# Shaping a minibinder for a Roadblock/LAMTOR2 protein

A lone methionine sits in the helical part of this binding site, beside a glycine and near loops bearing a leucine, an arginine and a tyrosine. The target is a Roadblock/LAMTOR2 domain-containing protein, and its partner is a 68-residue minibinder. Every structure and outcome here is a computational prediction, and none comes from an assay.

Target sequence: MSTVSEAIQDFEGATPRVIADLESLDFEIRYMRDDVEDLYTDVELDEAYKLLMGQLVGSDDFKSLIGEQECRLQTLFYENVVVFIFPSDRYEAVLATFDYDGDFPVNQLLQQVSEVTELK

Starting binder: SEELERNDELIKNFIEVAELFLDRGNAANAERVIAQIIELLPAVEPEKAREHARVAAELQERARRLRQ

A model of the two together, with the target as the first chain:
Amino acid sequence: MSTVSEAIQDFEGATPRVIADLESLDFEIRYMRDDVEDLYTDVELDEAYKLLMGQLVGSDDFKSLIGEQECRLQTLFYENVVVFIFPSDRYEAVLATFDYDGDFPVNQLLQQVSEVTELK
Amino acid sequence: SEELERNDELIKNFIEVAELFLDRGNAANAERVIAQIIELLPAVEPEKAREHARVAAELQERARRLRQ
């Protein structure tokens, strides 16, 4: 389990739905809330994460255009779910999903994550 | 090396993702994923790269047929 995954699991601002480690497109579920486990089959979850990863994987043209070296956070806000992707390498990331009702403490989560990456 | 094996695994996973997009009729995203496969070919062992290149060409043809 990555230190980022542990930090997210310990985050007091919200209880995640799912935490997963992506490494070379391997998708290891580190945490799944019991009610989420009941909503989806393993096949549906695998397909959903592959589709999400495929849509988010791409050229870093925008990063290069604006002169940046790495994207540190990607997020997708849906009506009832928010998805966070914390990249660590071109094809490595931590995925975390949370319930969303129109507000989420994004900066607090990012601060929690950056503390464990900076303290190494 | 571990990096060559990691890149081989990454290509295999991208092949699965491209196939999933093609099955859903999404040629555009399939083509983006196929481009990642091609970019990675120099980073795997030559024998595996040749095999993956053949698969990528087949996926490209499927994507072209979807766009027609």

The starting binder cannot be placed on the target with confidence. Each candidate mutates the best design so far, called the template, and is compared with it.

1. What does L20F do in the binder's first helix? It is predicted to improve binding and becomes the template. The binder now takes a defined position, with Phe20 against the target's Glu47, Lys50 and Leu51. A broad ring plausibly covers the leucine and the carbon stems of both charged residues better than the old side chain could.

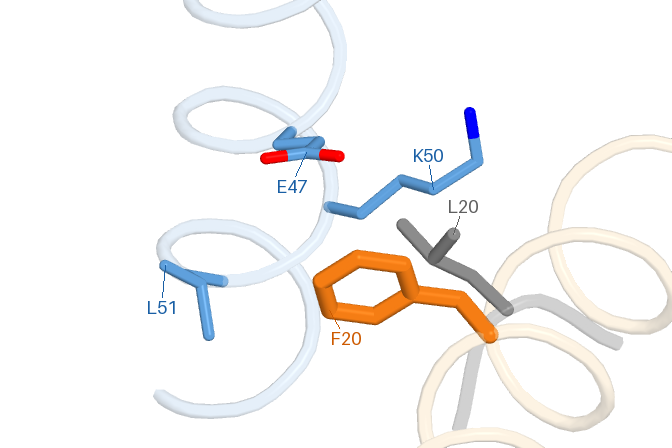
L20F with target Glu47, Lys50 and Leu51, showing the old side chain in gray, the new one in orange and the target's residues in blue. Throughout, dashed lines are the polar contacts of just the one model drawn; the description keeps to bonds found in a majority of the models.

2. How does R6A fare, near the start of that helix? It is predicted to be neutral, so the template stays. Arg6 only grazes the target's Ser24 and Leu25, and alanine makes no lasting contact, suggesting there is little to lose. Changes elsewhere, including a lost salt bridge from binder Arg24 to target Glu47, have no evident net effect.

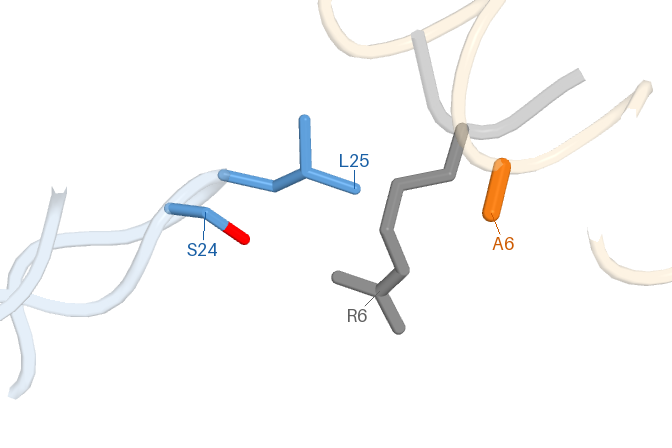
R6A beside target Ser24 and Leu25.

3. What happens with N13Y, midway along the first helix? The modelled interface deteriorates sharply, and the mutation is dropped. Asn13 lightly brushes the target's Leu25 and Tyr49, whereas the tyrosine candidate has no reliable placement. The rigid ring may be too bulky for this spot.

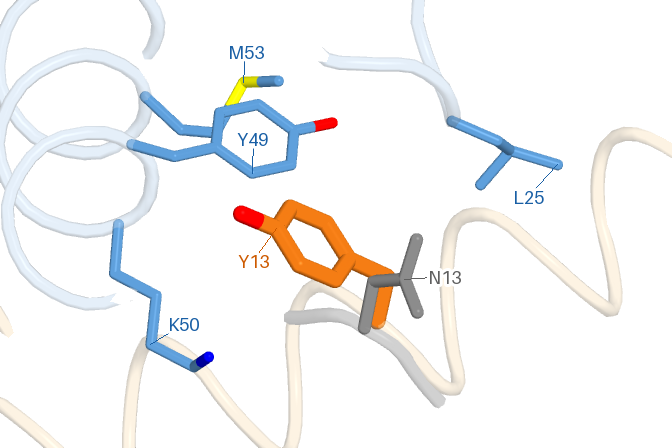
N13Y with target Leu25, Tyr49, Lys50 and Met53.

4. What comes of F14I/E16G? The pair is expected to reduce affinity and is set aside. Phe14 rests against the target's Met53, Val57 and Tyr91, while isoleucine only skims Met53 and Tyr91. Binder position 16 hardly reaches target Lys50 either way. Lost nonpolar coverage could be responsible, as could glycine loosening the helix.

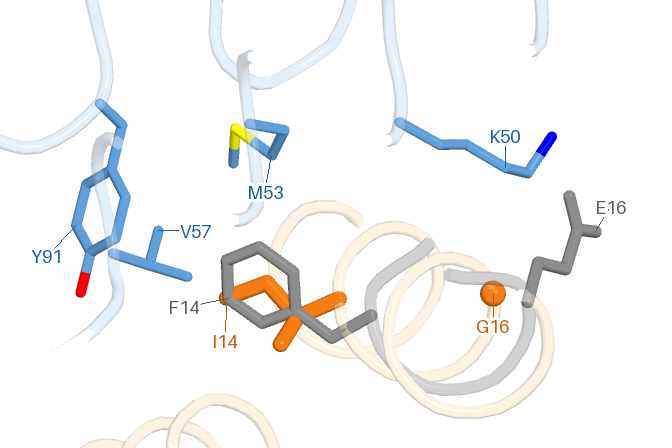
F14I/E16G with target Lys50, Met53, Val57 and Tyr91.

5. How about F21H/R32K, one mutation in each of the first two helices? It is predicted to impair binding and is not kept. Phe21 lies on the target's Leu51 and Gly54. Histidine retains Leu51 and hydrogen-bonds to the backbone of target Lys50, but leaves Gly54. Lys32 meets target Gly58 just as arginine does, so suspicion falls on the smaller, more polar ring, though the effects are not separated.

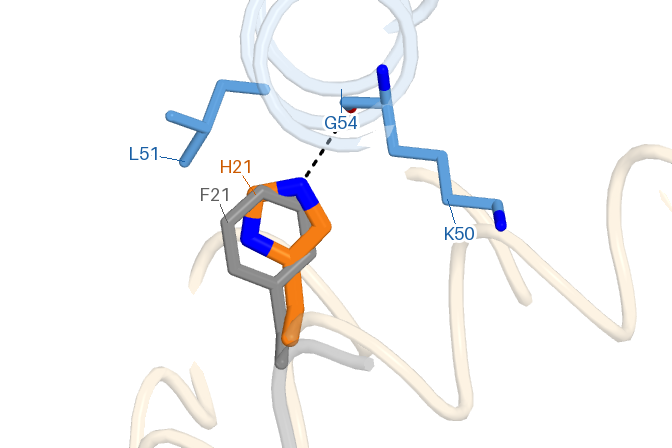
F21H against target Lys50, Leu51 and Gly54.

6. Where does F20D/R32L lead? It is predicted to be strongly deleterious, and the template stands. Phe20 covers the target's Glu47, Lys50 and Leu51, and Arg32 touches its Gly58, but with both replaced the binder cannot be docked convincingly. Aspartate near Glu47 may be repelled, although either mutation could contribute.

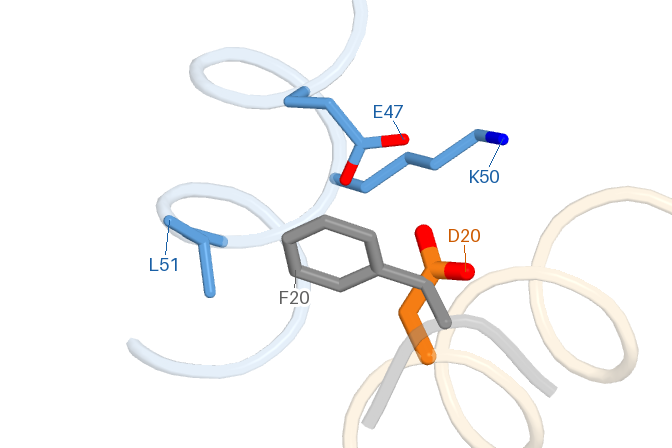
F20D with target Glu47, Lys50 and Leu51.

7. And F20E on its own? Predicted binding is severely impaired, so phenylalanine stays. The ring's contacts with the target helix give way to an uncertain placement. Glutamate could in principle pair with target Lys50, but it probably makes a poor cover for the neighboring Leu51.

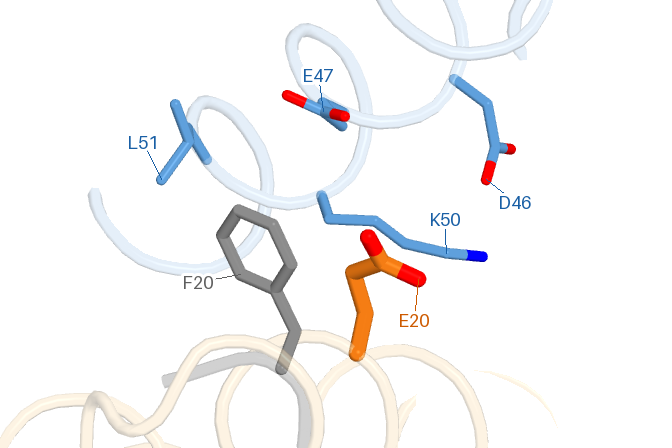
F20E near target Asp46, Glu47, Lys50 and Leu51.

8. What is the effect of N13K/N29T? The modelled interface improves greatly, and both mutations enter the template. Lys13, like the asparagine, only brushes the target's Leu25 and Tyr49. On the second helix, Thr29 settles against target Gly54, where Asn29 had no stable contact. Glycine leaves backbone exposed, which may suit threonine's methyl group. Binder Phe21 also gains target Lys50, while binder Phe14 loses target Val57. Neither mutation can be credited alone.

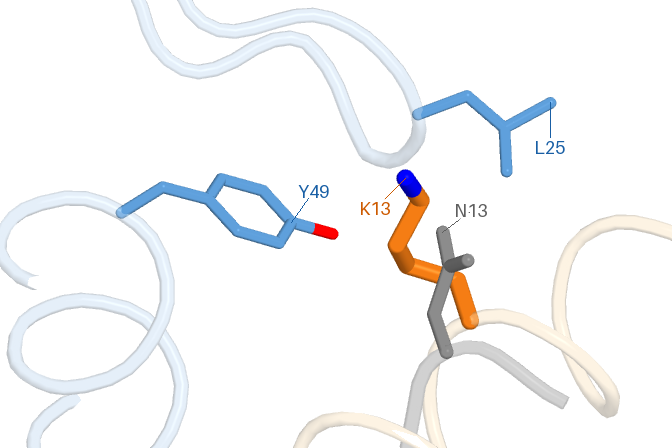
N13K beside target Leu25 and Tyr49.

9. How does E9M/F20L compare? It is expected to reduce affinity substantially and is discarded. Met9 touches target Leu25 as glutamate does, while Leu20 holds the target's Lys50 and Leu51 but misses Glu47. The binder's Leu10, Phe21 and Gln36 also lose contacts, and a new salt bridge from its Glu16 to target Lys50 apparently does not compensate.

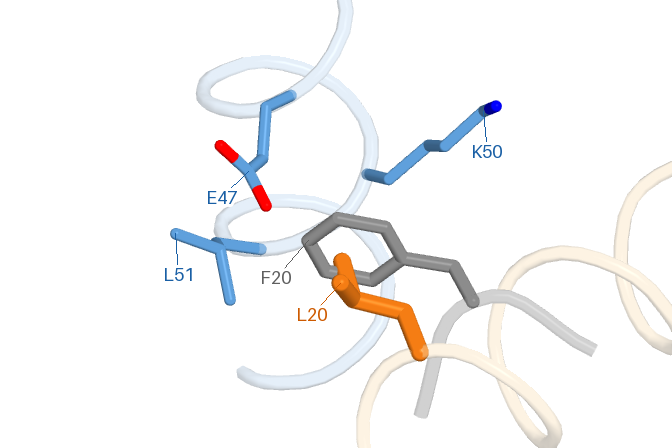
F20L with target Glu47, Lys50 and Leu51.

10. What follows from F14L/F21V, which makes two aromatic side chains aliphatic? The modelled interface deteriorates markedly, and both rings are retained. Leu14 still reaches the target's Met53 and Tyr91, but Val21 loses the phenylalanine's hold on target Lys50, Leu51 and Gly54. Valine is probably too short, though the other mutation may share the blame.

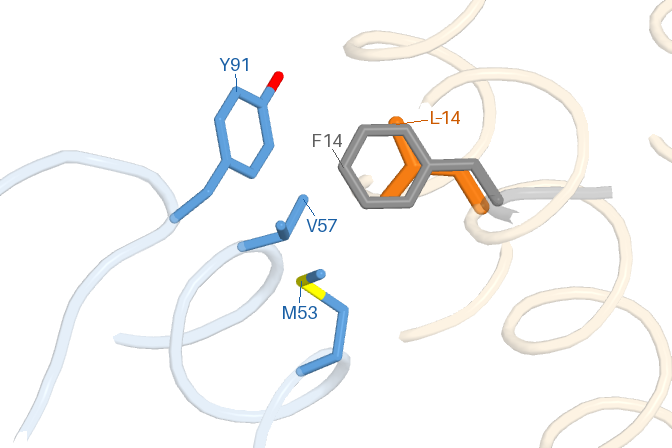
F14L with target Met53, Val57 and Tyr91.

11. What does R6F bring? It is expected to enhance affinity and joins the template. By now Arg6 hydrogen-bonds to the target's Ser24 and leans on its Leu25. Phenylalanine gives up the bond but keeps the leucine, and binder Val17 gains target Tyr49. Since alanine was neutral on an earlier template, the benefit likely comes from adding nonpolar surface more than from removing charge.

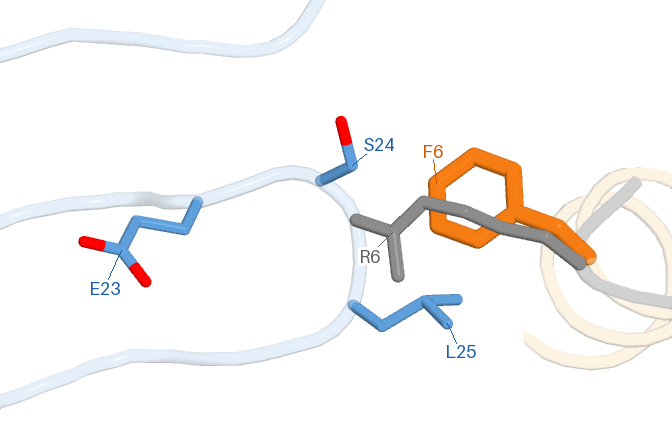
R6F beside target Glu23, Ser24 and Leu25.

12. How does the target take to F20R? The mutation is predicted to be highly deleterious and is left behind. With Phe20 gone from the target's Glu47, Lys50 and Leu51, no dependable binding arrangement emerges. Any attraction between arginine and Glu47 seems unable to replace the ring's packing.

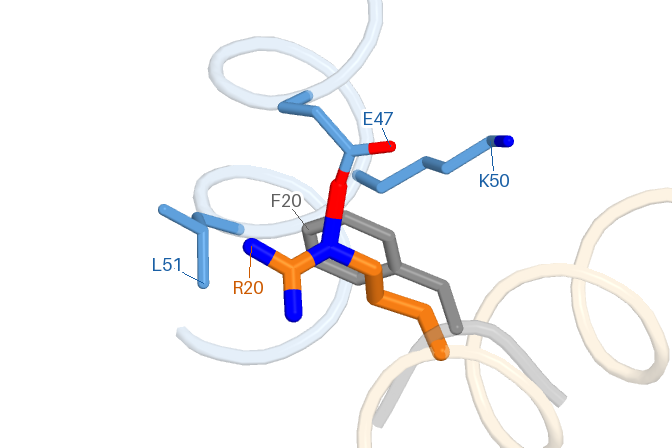
F20R with target Glu47, Lys50 and Leu51.

13. What if two charges trade places, in K13E/E16K? The swap is predicted to impair binding, leaving the template unchanged. Lys13 now lies along the target's Leu25 and Tyr49, whereas glutamate keeps the first and hydrogen-bonds to the second. Binder position 16 remains at the fringe of target Lys50, where a lysine might be repelled. The binder's Glu9 and Leu10 also lose loop contacts, so the cause is uncertain.

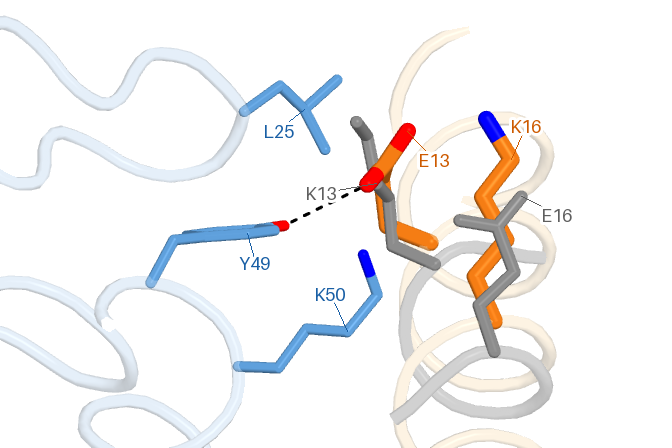
K13E/E16K with target Leu25, Tyr49 and Lys50.

14. What results from L10M/F14M? The modelled interface deteriorates, and neither mutation is carried forward. Met10 preserves leucine's contacts with the target's Ser24, Leu25 and Tyr91. Met14 keeps Tyr91 but loses target Met53, and binder Gln36 no longer rests on Tyr91. Flexible methionines may fill this region less snugly.

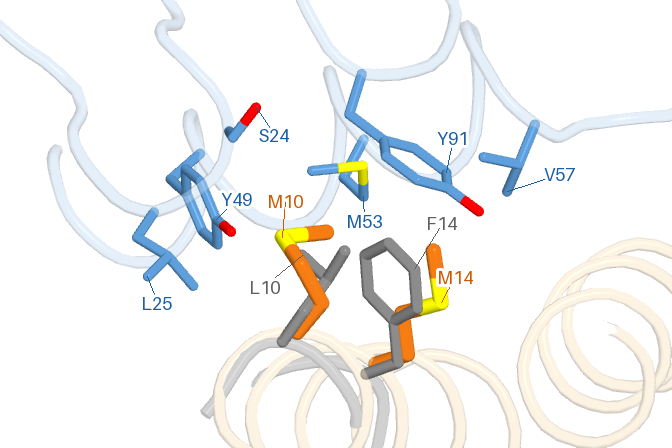
L10M/F14M among target Ser24, Leu25, Tyr49, Met53, Val57 and Tyr91.

15. What about F20K? It is expected to reduce affinity greatly and is rejected. Without the ring on the target helix, the binder's position is again unresolved. Lysine thus behaves like arginine and glutamate, suggesting that charge of either sign is a poor match here.

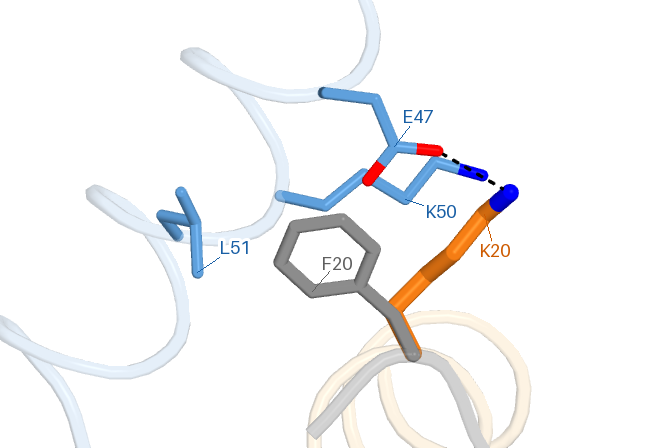
F20K with target Glu47, Lys50 and Leu51.

16. How does F20L perform alone? Restoring the original leucine is predicted to impair binding heavily, so Phe20 remains. Leucine again reaches the target's Lys50 and Leu51 but not Glu47, and the binder's Leu10, Val17 and Phe21 lose contacts. This mutation could therefore account for candidate 9. Hydrophobicity alone appears insufficient without the ring's size and shape.

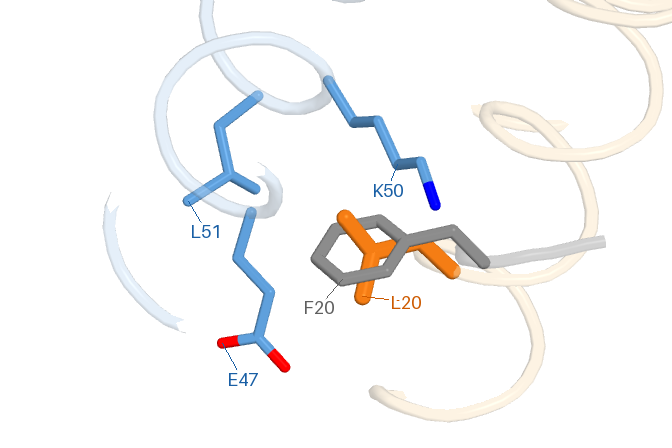
F20L against target Glu47, Lys50 and Leu51.

17. What does L10F change? The modelled interface deteriorates steeply, and leucine is kept. Both side chains touch the target's Ser24, Leu25 and Tyr91, so the local contacts do not explain the result. Binder Val17 shifts from the target's Tyr49 and Lys50 to its Met53, hinting that the added bulk displaces the helix.

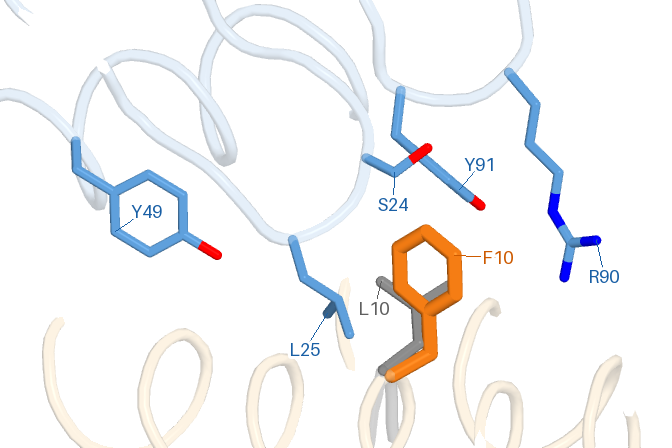
L10F among target Ser24, Leu25, Tyr49, Arg90 and Tyr91.

The best design is candidate 11, carrying R6F/N13K/L20F/N29T. Its interface is modelled with confidence, and it is predicted to bind far better than the start.

Final binder: SEELEFNDELIKKFIEVAEFFLDRGNAATAERVIAQIIELLPAVEPEKAREHARVAAELQERARRLRQ

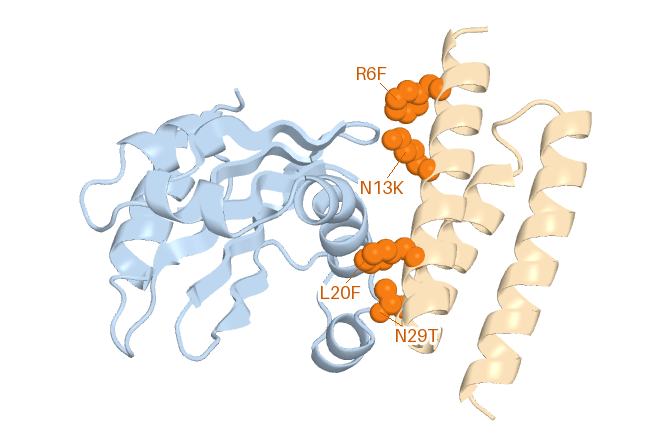
The final complex, with the target in pale blue, the binder in pale orange and side chains that differ from the start as orange spheres.

The predictions favor a binder whose first helix presents a largely nonpolar face. Its Phe20 covers target Glu47, Lys50 and Leu51, and its Phe21 extends that cover to Gly54. Binder Phe14 meets target Met53 and Tyr91, while binder Val17 meets target Tyr49 and Lys50. Around target Leu25, the preferred binder residues are a ring at 6, leucine at 10 and the flexible lysine at 13, though that lysine arrived together with Thr29.

The second helix supplies this small threonine against target Gly54, Arg32 against target Gly58, and Gln36 hydrogen-bonded to target Tyr91. Salt bridges join binder Arg24 to target Glu47 and binder Glu39 to target Arg90, though neither is tested directly.

The predictions most clearly disfavor charge or leucine at binder position 20, phenylalanine at 10 and tyrosine at 13. On the weaker evidence of paired mutations, they also favor keeping the phenylalanines at 14 and 21.